The starting design was a 63-residue minibinder modelled against an allene oxide cyclase barrel-like domain-containing protein from Mycolicibacterium phocaicum, possibly just one domain of it. Its first two strands paired with target strands through backbone hydrogen bonds, and its first helix lay against a target loop. The structures and binding effects described here, however plausible, were computed and not measured.

Target: MSTTPGRPAWTSGLPGPGDQFIFSGDVFDRQGGTKLGRTAGQCTTLSGNATSGDVSCTETFILDGGQISVQTLADRAAVFSKGETVPMSIVGGSGKYSKARGDGTVQVPPEVPNQTDANFVLNVLTN

Starting design: MEILYIYADQGLEMILPYPRPFTEEELRELVKELKERFPDHDVYVRINKKGNPIIRLKQREKN

A model of the two together, with the target as the first chain:
């Protein structure tokens, strides 16, 4: 860890409050599987320092026939460093998912920590 | 109820707000620290019009 005098404070506490992580890509029914659509989302660091802190994350899945949006407040290290499974809320959808509610989880696969590929499991109520 | 299993294959950009443009030395130190914290990634940095770094991390092949 470098503590060179005159460095910006963020370099010693990276990531810190206000830093934003933007994700985008394709979604599949499993790794190496059939493409289901596209996704984009973001996490914003709300608190903490280099080793601990909370992120507020949102993600929207563009699927055949509609969209589903999810959100969570999570421990940043649990999700991105430790590969823990964290809960998410289904906050809505569009098209065939227009009445979507429910909960779910997200996990960055534990065998490849510190990356943004992720497994989501969504328990979707649509009636 | 429907259970959806979704694997997201997604890239990452980081935006690090800062009240002034980074100097060349600060950018070199940023890249060095990011490579230490993300050893399995290539680090690409560009500077936006405000002088703030936009960082893209691309995971290298593991084989």
């Amino acid at each position: 860890m470098s503590t060179t005098p005159g460095r910006p404070a963020w370099t010693s506490g990276l990531p810190g409050p206000g830093d934003q992580f933007i994700f985008s890509g394709d979604v599949f029914d499993r790794q190496g599987g059939t493409k289901l659509g596209r996704t984009a989302g973001q996490c914003t660091t709300l608190s903490g320092n280099a080793t601990s802190g909370d992120v507020s994350c949102t993600e929207t899945f563009i699927l055949d026939g509609g969209q589903i949006s999810v959100q969570t407040l999570a421990d940043r290290a649990a999700v991105f460093s430790k590969g823990e499974t964290v809960p998410m809320s289904i906050v809505g959808g569009s098209g065939k998912y227009s009445k979507a509610r429910g909960d779910g989880t997200v996990q960055v696969p534990p065998e490849v920590p510190n990356q943004t590929d992720a497994n989501f499991v969504l328990n979707v109520l649509t009636n | 109820m429907e259970i959806l299993y979704i694997y997201a294959d997604q890239g990452l950009e980081m935006i690090l707000p800062y009240p002034r443009p980074f100097t060349e030395e600060e950018l070199r130190e940023l890249v060095k620290e990011l490579k230490e914290r993300f050893p399995d990634h290539d680090v690409y940095v560009r500077i936006n019009k405000k002088g703030n770094p936009i960082i893209r991390l691309k995971q290298r092949e593991k084989n």

## Candidate 1: position 10

Gln10→Ile replaced a loop residue that touched target Phe23, Ser24 and Thr116 and hydrogen-bonded to Thr116 and Asp117. Against the starting design, it likely lost on binding. Isoleucine kept the packing, but its nonpolar side chain could not bond to the Thr116 backbone, which may explain the loss.

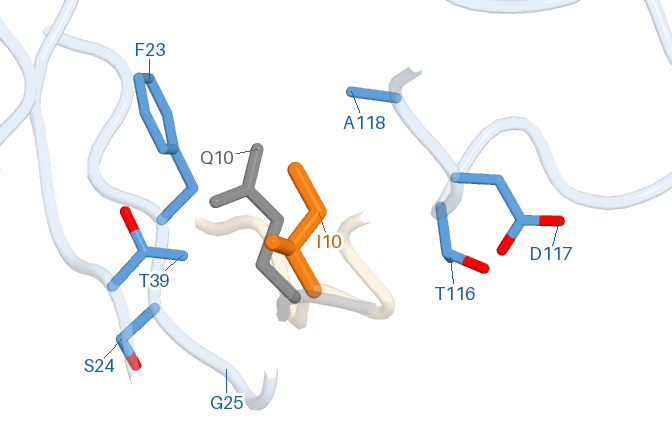
Gln10→Ile near target Phe23, Ser24 and Thr116, with the old side chain gray, the new one orange and target residues blue. In every panel, a dashed line is a polar contact in that particular model; the text follows the consensus of the predictions, so the two can differ.

## Candidate 2: positions 1 and 18

In Met1→Asn + Tyr18→Phe, the methionine had rested on target Asn123 and Leu125, and the tyrosine on Trp10. The predicted interaction between the target and this variant was essentially unaffected. Asn1 kept only Leu125 and Phe18 grazed target Pro8, suggesting that the lost contacts mattered little.

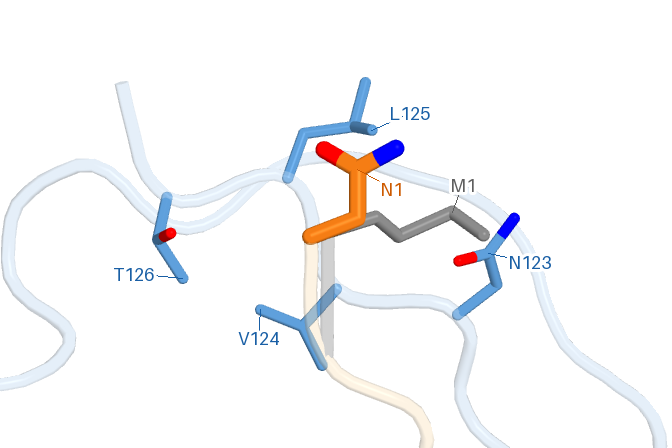
Met1→Asn beside target Asn123 and Leu125.

## Candidate 3: positions 34 and 38

Leu34→Ala + Phe38→Tyr changed a helix residue with no lasting target contact and a loop residue touching target Asn114. Under this pair, predicted binding was better, and both replacements were carried forward. Neither new residue held a steady contact, so the interface did not explain the gain.

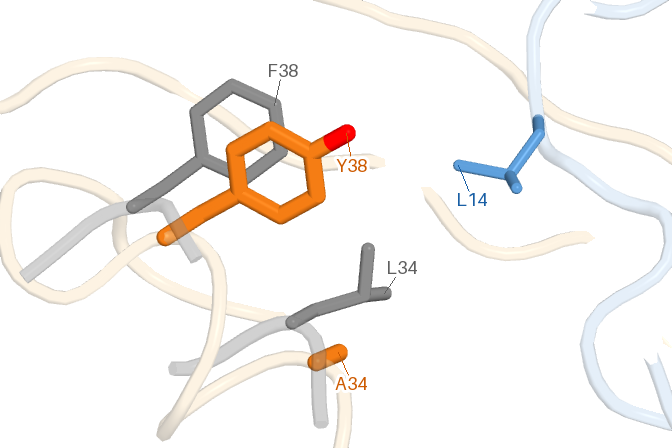
Leu34→Ala + Phe38→Tyr with target Leu14, the old binder laid onto the new pose.

## Candidate 4: positions 4, 14, 15 and 18

Leu4→Met + Met14→Asn + Ile15→Asn + Tyr18→Thr altered both pairing strands. The old side chains had touched, respectively, target Tyr97 and Val124; Phe21; Ile22; and Trp10 and Thr11. Against the best design so far, the set likely tied on binding. The pose shifted: Met4 added target Ile68, Asn14 bonded to the backbone of Gln20 and Ile22, Asn15 paired with Gly13, and Thr18 lost contact. New hydrogen bonds may have offset lost packing.

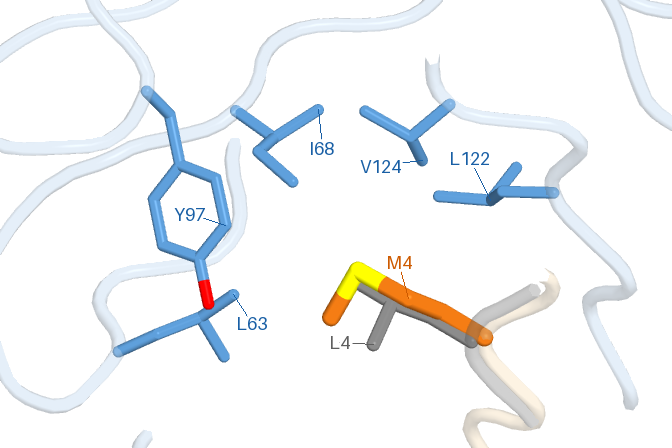
Leu4→Met among target Ile68, Tyr97 and Val124.

## Candidate 5: position 2

Glu2→Asp shortened a first-strand residue whose backbone paired with target Val124. The predicted interaction with the target suffered. That bond remained, so the contacts offered no explanation, though aspartate generally suits strands less well than glutamate.

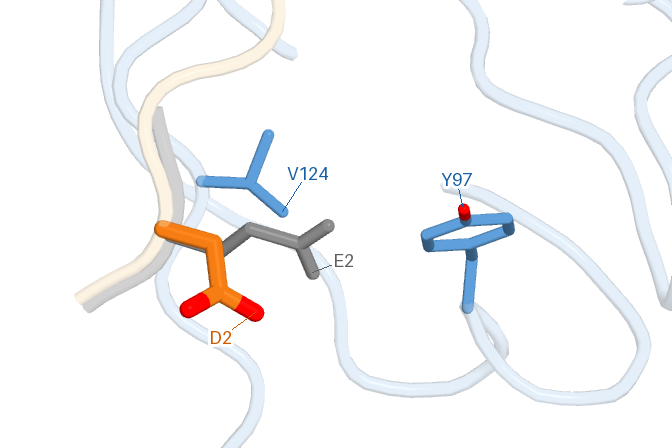
Glu2→Asp near target Tyr97 and Val124.

## Candidate 6: positions 1 and 18

Met1→Ile + Tyr18→Ser replaced the residues lying against target Asn123 and Leu125, and against Trp10 and Thr11. Under these replacements, predicted binding was far worse. No reliable pose emerged. Both positions had changed in candidates that tied, so the cause remained unclear.

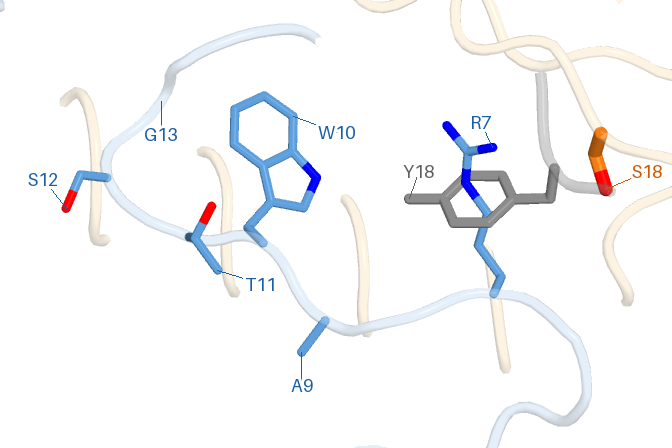
Tyr18→Ser near target Trp10 and Thr11.

## Candidate 7: position 13

Glu13→Ile changed a second-strand residue whose backbone paired with target Ile22. Against the best design so far, it likely lost heavily on binding. Isoleucine kept that bond and added packing with target Ile22, Phe23 and Ser24, but binder Met14 left target Phe21, and binder Tyr7 and Leu12 lost packing too. The branched side chain may have disturbed its neighbours' fit.

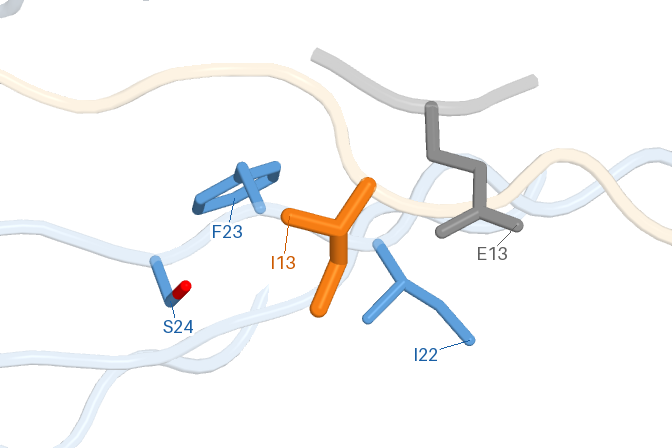
Glu13→Ile against target Ile22, Phe23 and Ser24.

## Candidate 8: position 20

Arg20→Val replaced a loop residue that only brushed target Trp10. The modelled interaction between the target and this variant suffered. Valine grazed target Arg7 instead, and such faint contacts did not account for the decline.

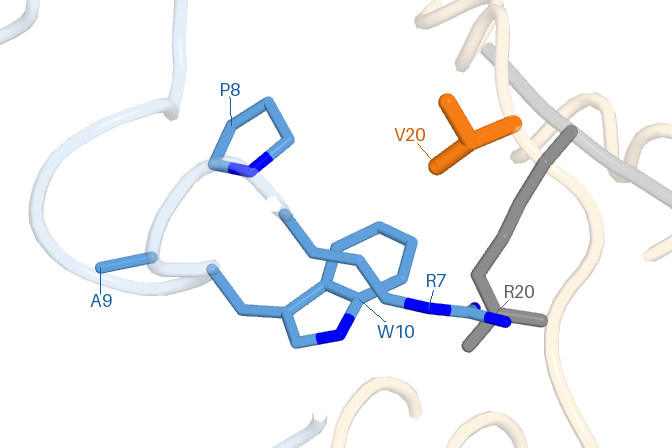
Arg20→Val near target Arg7 and Trp10.

## Candidate 9: positions 6 and 62

In Ile6→Gln + Lys62→Arg, the isoleucine had nestled against target Val27, Phe61 and Phe120, and the lysine against Gln115. Under this pair, predicted binding was worse. Arg62 formed a salt bridge with target Asp117, while the first strand slid: position 6 paired with target Ala118 instead of Phe120, and position 2 with Leu122 instead of Val124. Polar glutamine may have been a poor match for the hydrophobic patch.

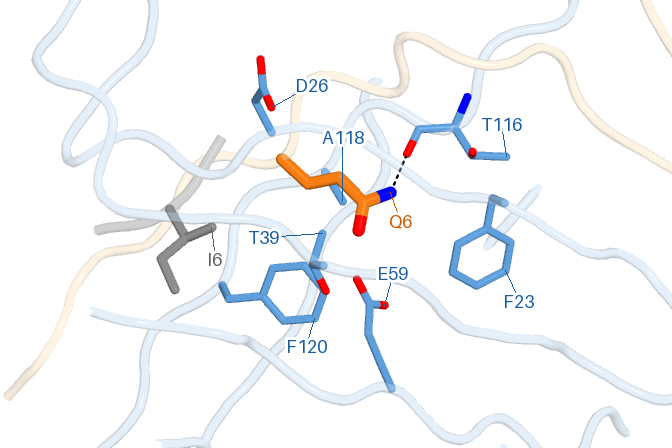
Ile6→Gln near target Phe23, Ala118 and Phe120, the old binder laid onto the new pose.

## Candidate 10: position 18

Tyr18→Phe removed the hydroxyl from a ring touching target Trp10 and Thr11. Against the best design so far, it likely tied on binding. Phenylalanine kept Trp10, suggesting that the hydroxyl contributed little in this pose.

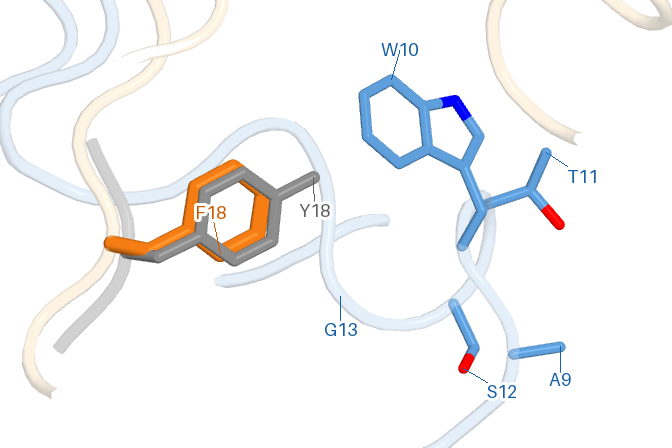
Tyr18→Phe beside target Trp10 and Thr11.

## Candidate 11: positions 2, 4, 8 and 59

Glu2→Asp + Leu4→Met + Ala8→Arg + Gln59→Arg came together. Glu2 had paired with target Val124, Leu4 had touched Tyr97 and Val124, Ala8 had sat against Phe120, and Gln59 had grazed Asn114. The predicted interaction suffered badly. Arg8 and Arg59 formed salt bridges with target Glu59 and Asp26, respectively, but the pose moved and binder Gln10 left target Phe23 and Ser24. Crowding at position 8 was a possible cause, although Asp2 had already fared worse alone.

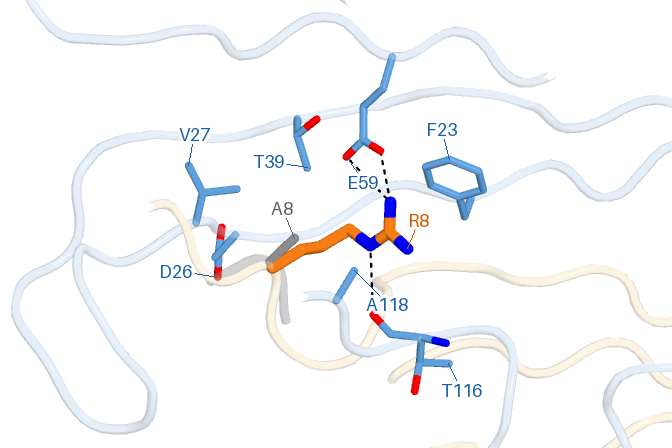
Ala8→Arg among target Phe23, Val27, Thr39 and Glu59.

## Candidate 12: positions 9 and 29

In Asp9→Ser + Glu29→Pro, the aspartate had paired with target Asp26, touched Phe28 and sat near the like-charged Asp117, while the glutamate had skimmed Trp10. Under this pair, computed binding was worse. Ser9 kept the pairing and packing without the charge clash, and Pro29 grazed target Arg7. Proline may have strained the binder's helix, outweighing any relief.

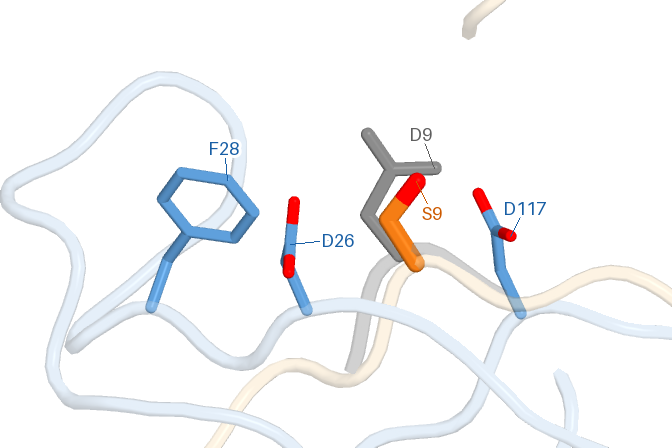
Asp9→Ser near target Asp26, Phe28 and Asp117.

## Candidate 13: positions 6 and 18

Ile6→Tyr + Tyr18→Lys replaced the residues contacting target Val27, Phe61 and Phe120, and target Trp10 and Thr11. Against the best design so far, the pair likely lost by a wide margin. The binder could not be placed with confidence. Tyrosine may have been too bulky for the patch, though Lys18 could also have contributed.

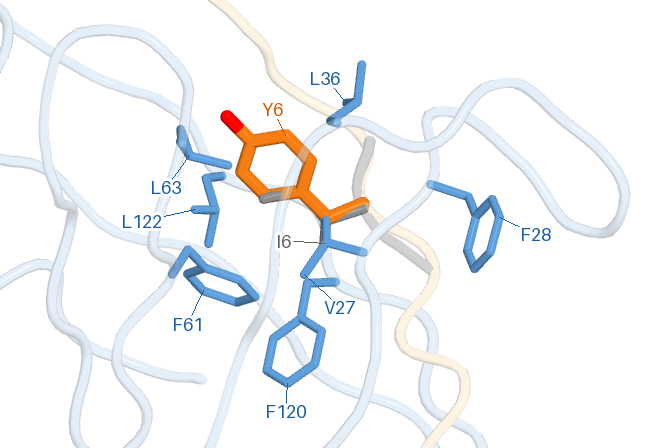
Ile6→Tyr near target Val27, Phe61 and Phe120.

## Candidate 14: positions 6 and 8

Ile6→Lys + Ala8→Phe changed two first-strand side chains that met target Phe120, with Ile6 also reaching Val27 and Phe61. The predicted interaction suffered severely. No trustworthy pose was found. A charge facing the hydrophobic patch, a large ring in alanine's place, or both could have been responsible.

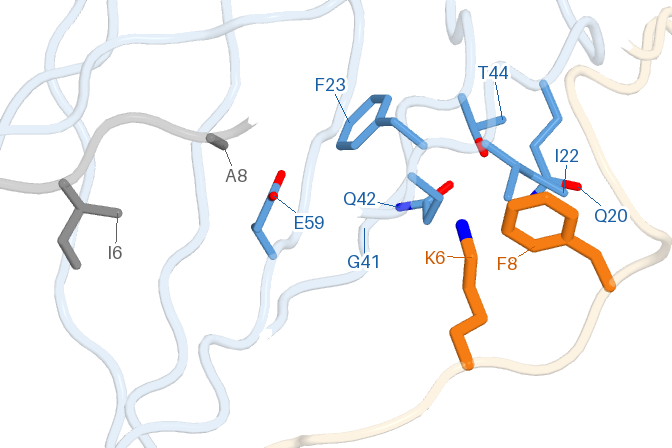
Ile6→Lys + Ala8→Phe with target Ile22, Phe23 and Glu59, the variant laid onto the earlier design's pose.

## Candidate 15: positions 14, 19, 37 and 62

In Met14→Ile + Pro19→Ala + Arg37→Lys + Lys62→Tyr, Met14 had touched target Phe21, Pro19 had no steady partner, Arg37 had brushed Arg7 and Leu14, and Lys62 had rested on Gln115. Under this set, predicted binding was better, and all four were kept. Ile14 retained target Phe21, Tyr62 grazed Ser24 and Gly25, and Ala19 and Lys37 made no lasting contact. Isoleucine's preference for strands may have helped, but the contacts singled out no replacement.

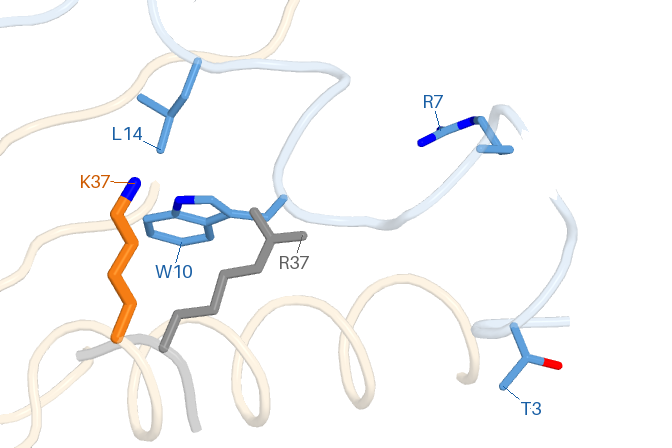
Arg37→Lys near target Arg7, Trp10 and Leu14.

## Candidate 16: position 17

Pro17→Arg replaced a second-strand residue lying against target Gly18. Against the best design so far, it likely won on binding by a large margin, and it was kept. The pose shifted, Arg17 paired its backbone with target Gln20, and binder Tyr7 gained contacts with target Gln31 and Asn119. Proline lacks a backbone NH, so the gain plausibly came from allowing strand pairing here, more than from arginine's charge.

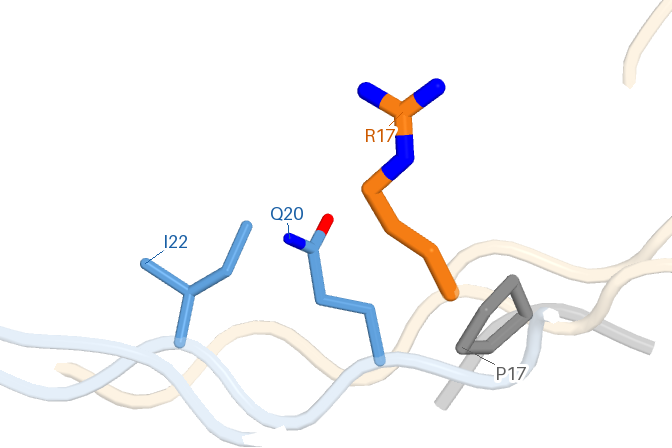
Pro17→Arg beside target Gln20 and Ile22, the old binder laid onto the new pose.

## The final design

The best design overall carried Met14→Ile + Pro17→Arg + Pro19→Ala + Leu34→Ala + Arg37→Lys + Phe38→Tyr + Lys62→Tyr. It was predicted to bind far better than the start, with a confidently modelled interface.

Final design: MEILYIYADQGLEIILRYARPFTEEELRELVKEAKEKYPDHDVYVRINKKGNPIIRLKQREYN

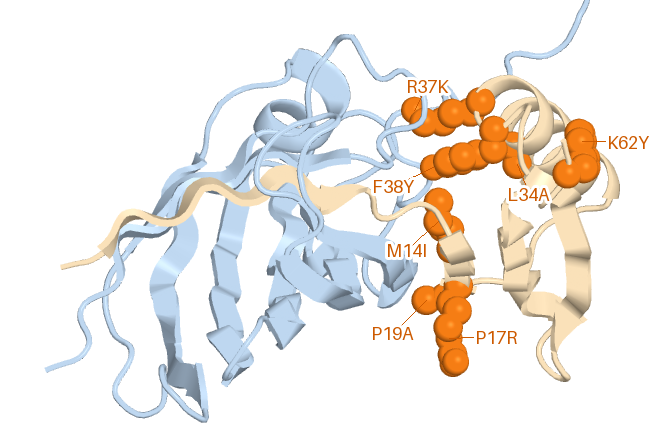
The final complex, with the target pale blue, the binder pale orange and side chains that differ from the start as orange spheres.

## What the predictions favored

The predictions favored backbone pairing along both binder strands. In the first, binder positions 2, 4, 6 and 8 paired with target Val124, Leu122, Phe120 and Ala118, and positions 7 and 9 with Phe28 and Asp26. In the second, positions 13, 15 and 17 finally paired with target Ser24, Ile22 and Gln20, a shift from the starting register.

The favored side chains were a medium hydrophobic one at binder position 6, facing target Val27, Phe61 and Phe120, and a small one at 8, although neither position was varied alone. Leucine at 4 and isoleucine at 14 supplied further nonpolar packing, while glutamine at 10 and glutamate at 2 and 13 outperformed their substitutes. Position 17 appeared to need a residue with a backbone NH. In the final pose, the binder's helix covered target Trp10, and binder Lys37 and Tyr38 hydrogen-bonded to the target loop from Pro113 to Gln115.

The predictions argued against proline at 17, isoleucine at 10 or 13, aspartate at 2 and valine at 20. More tentatively, they disfavored polar or bulky residues at 6, large ones at 8 and proline within the helix. Added salt bridges or packing did not rescue candidates whose other contacts slipped.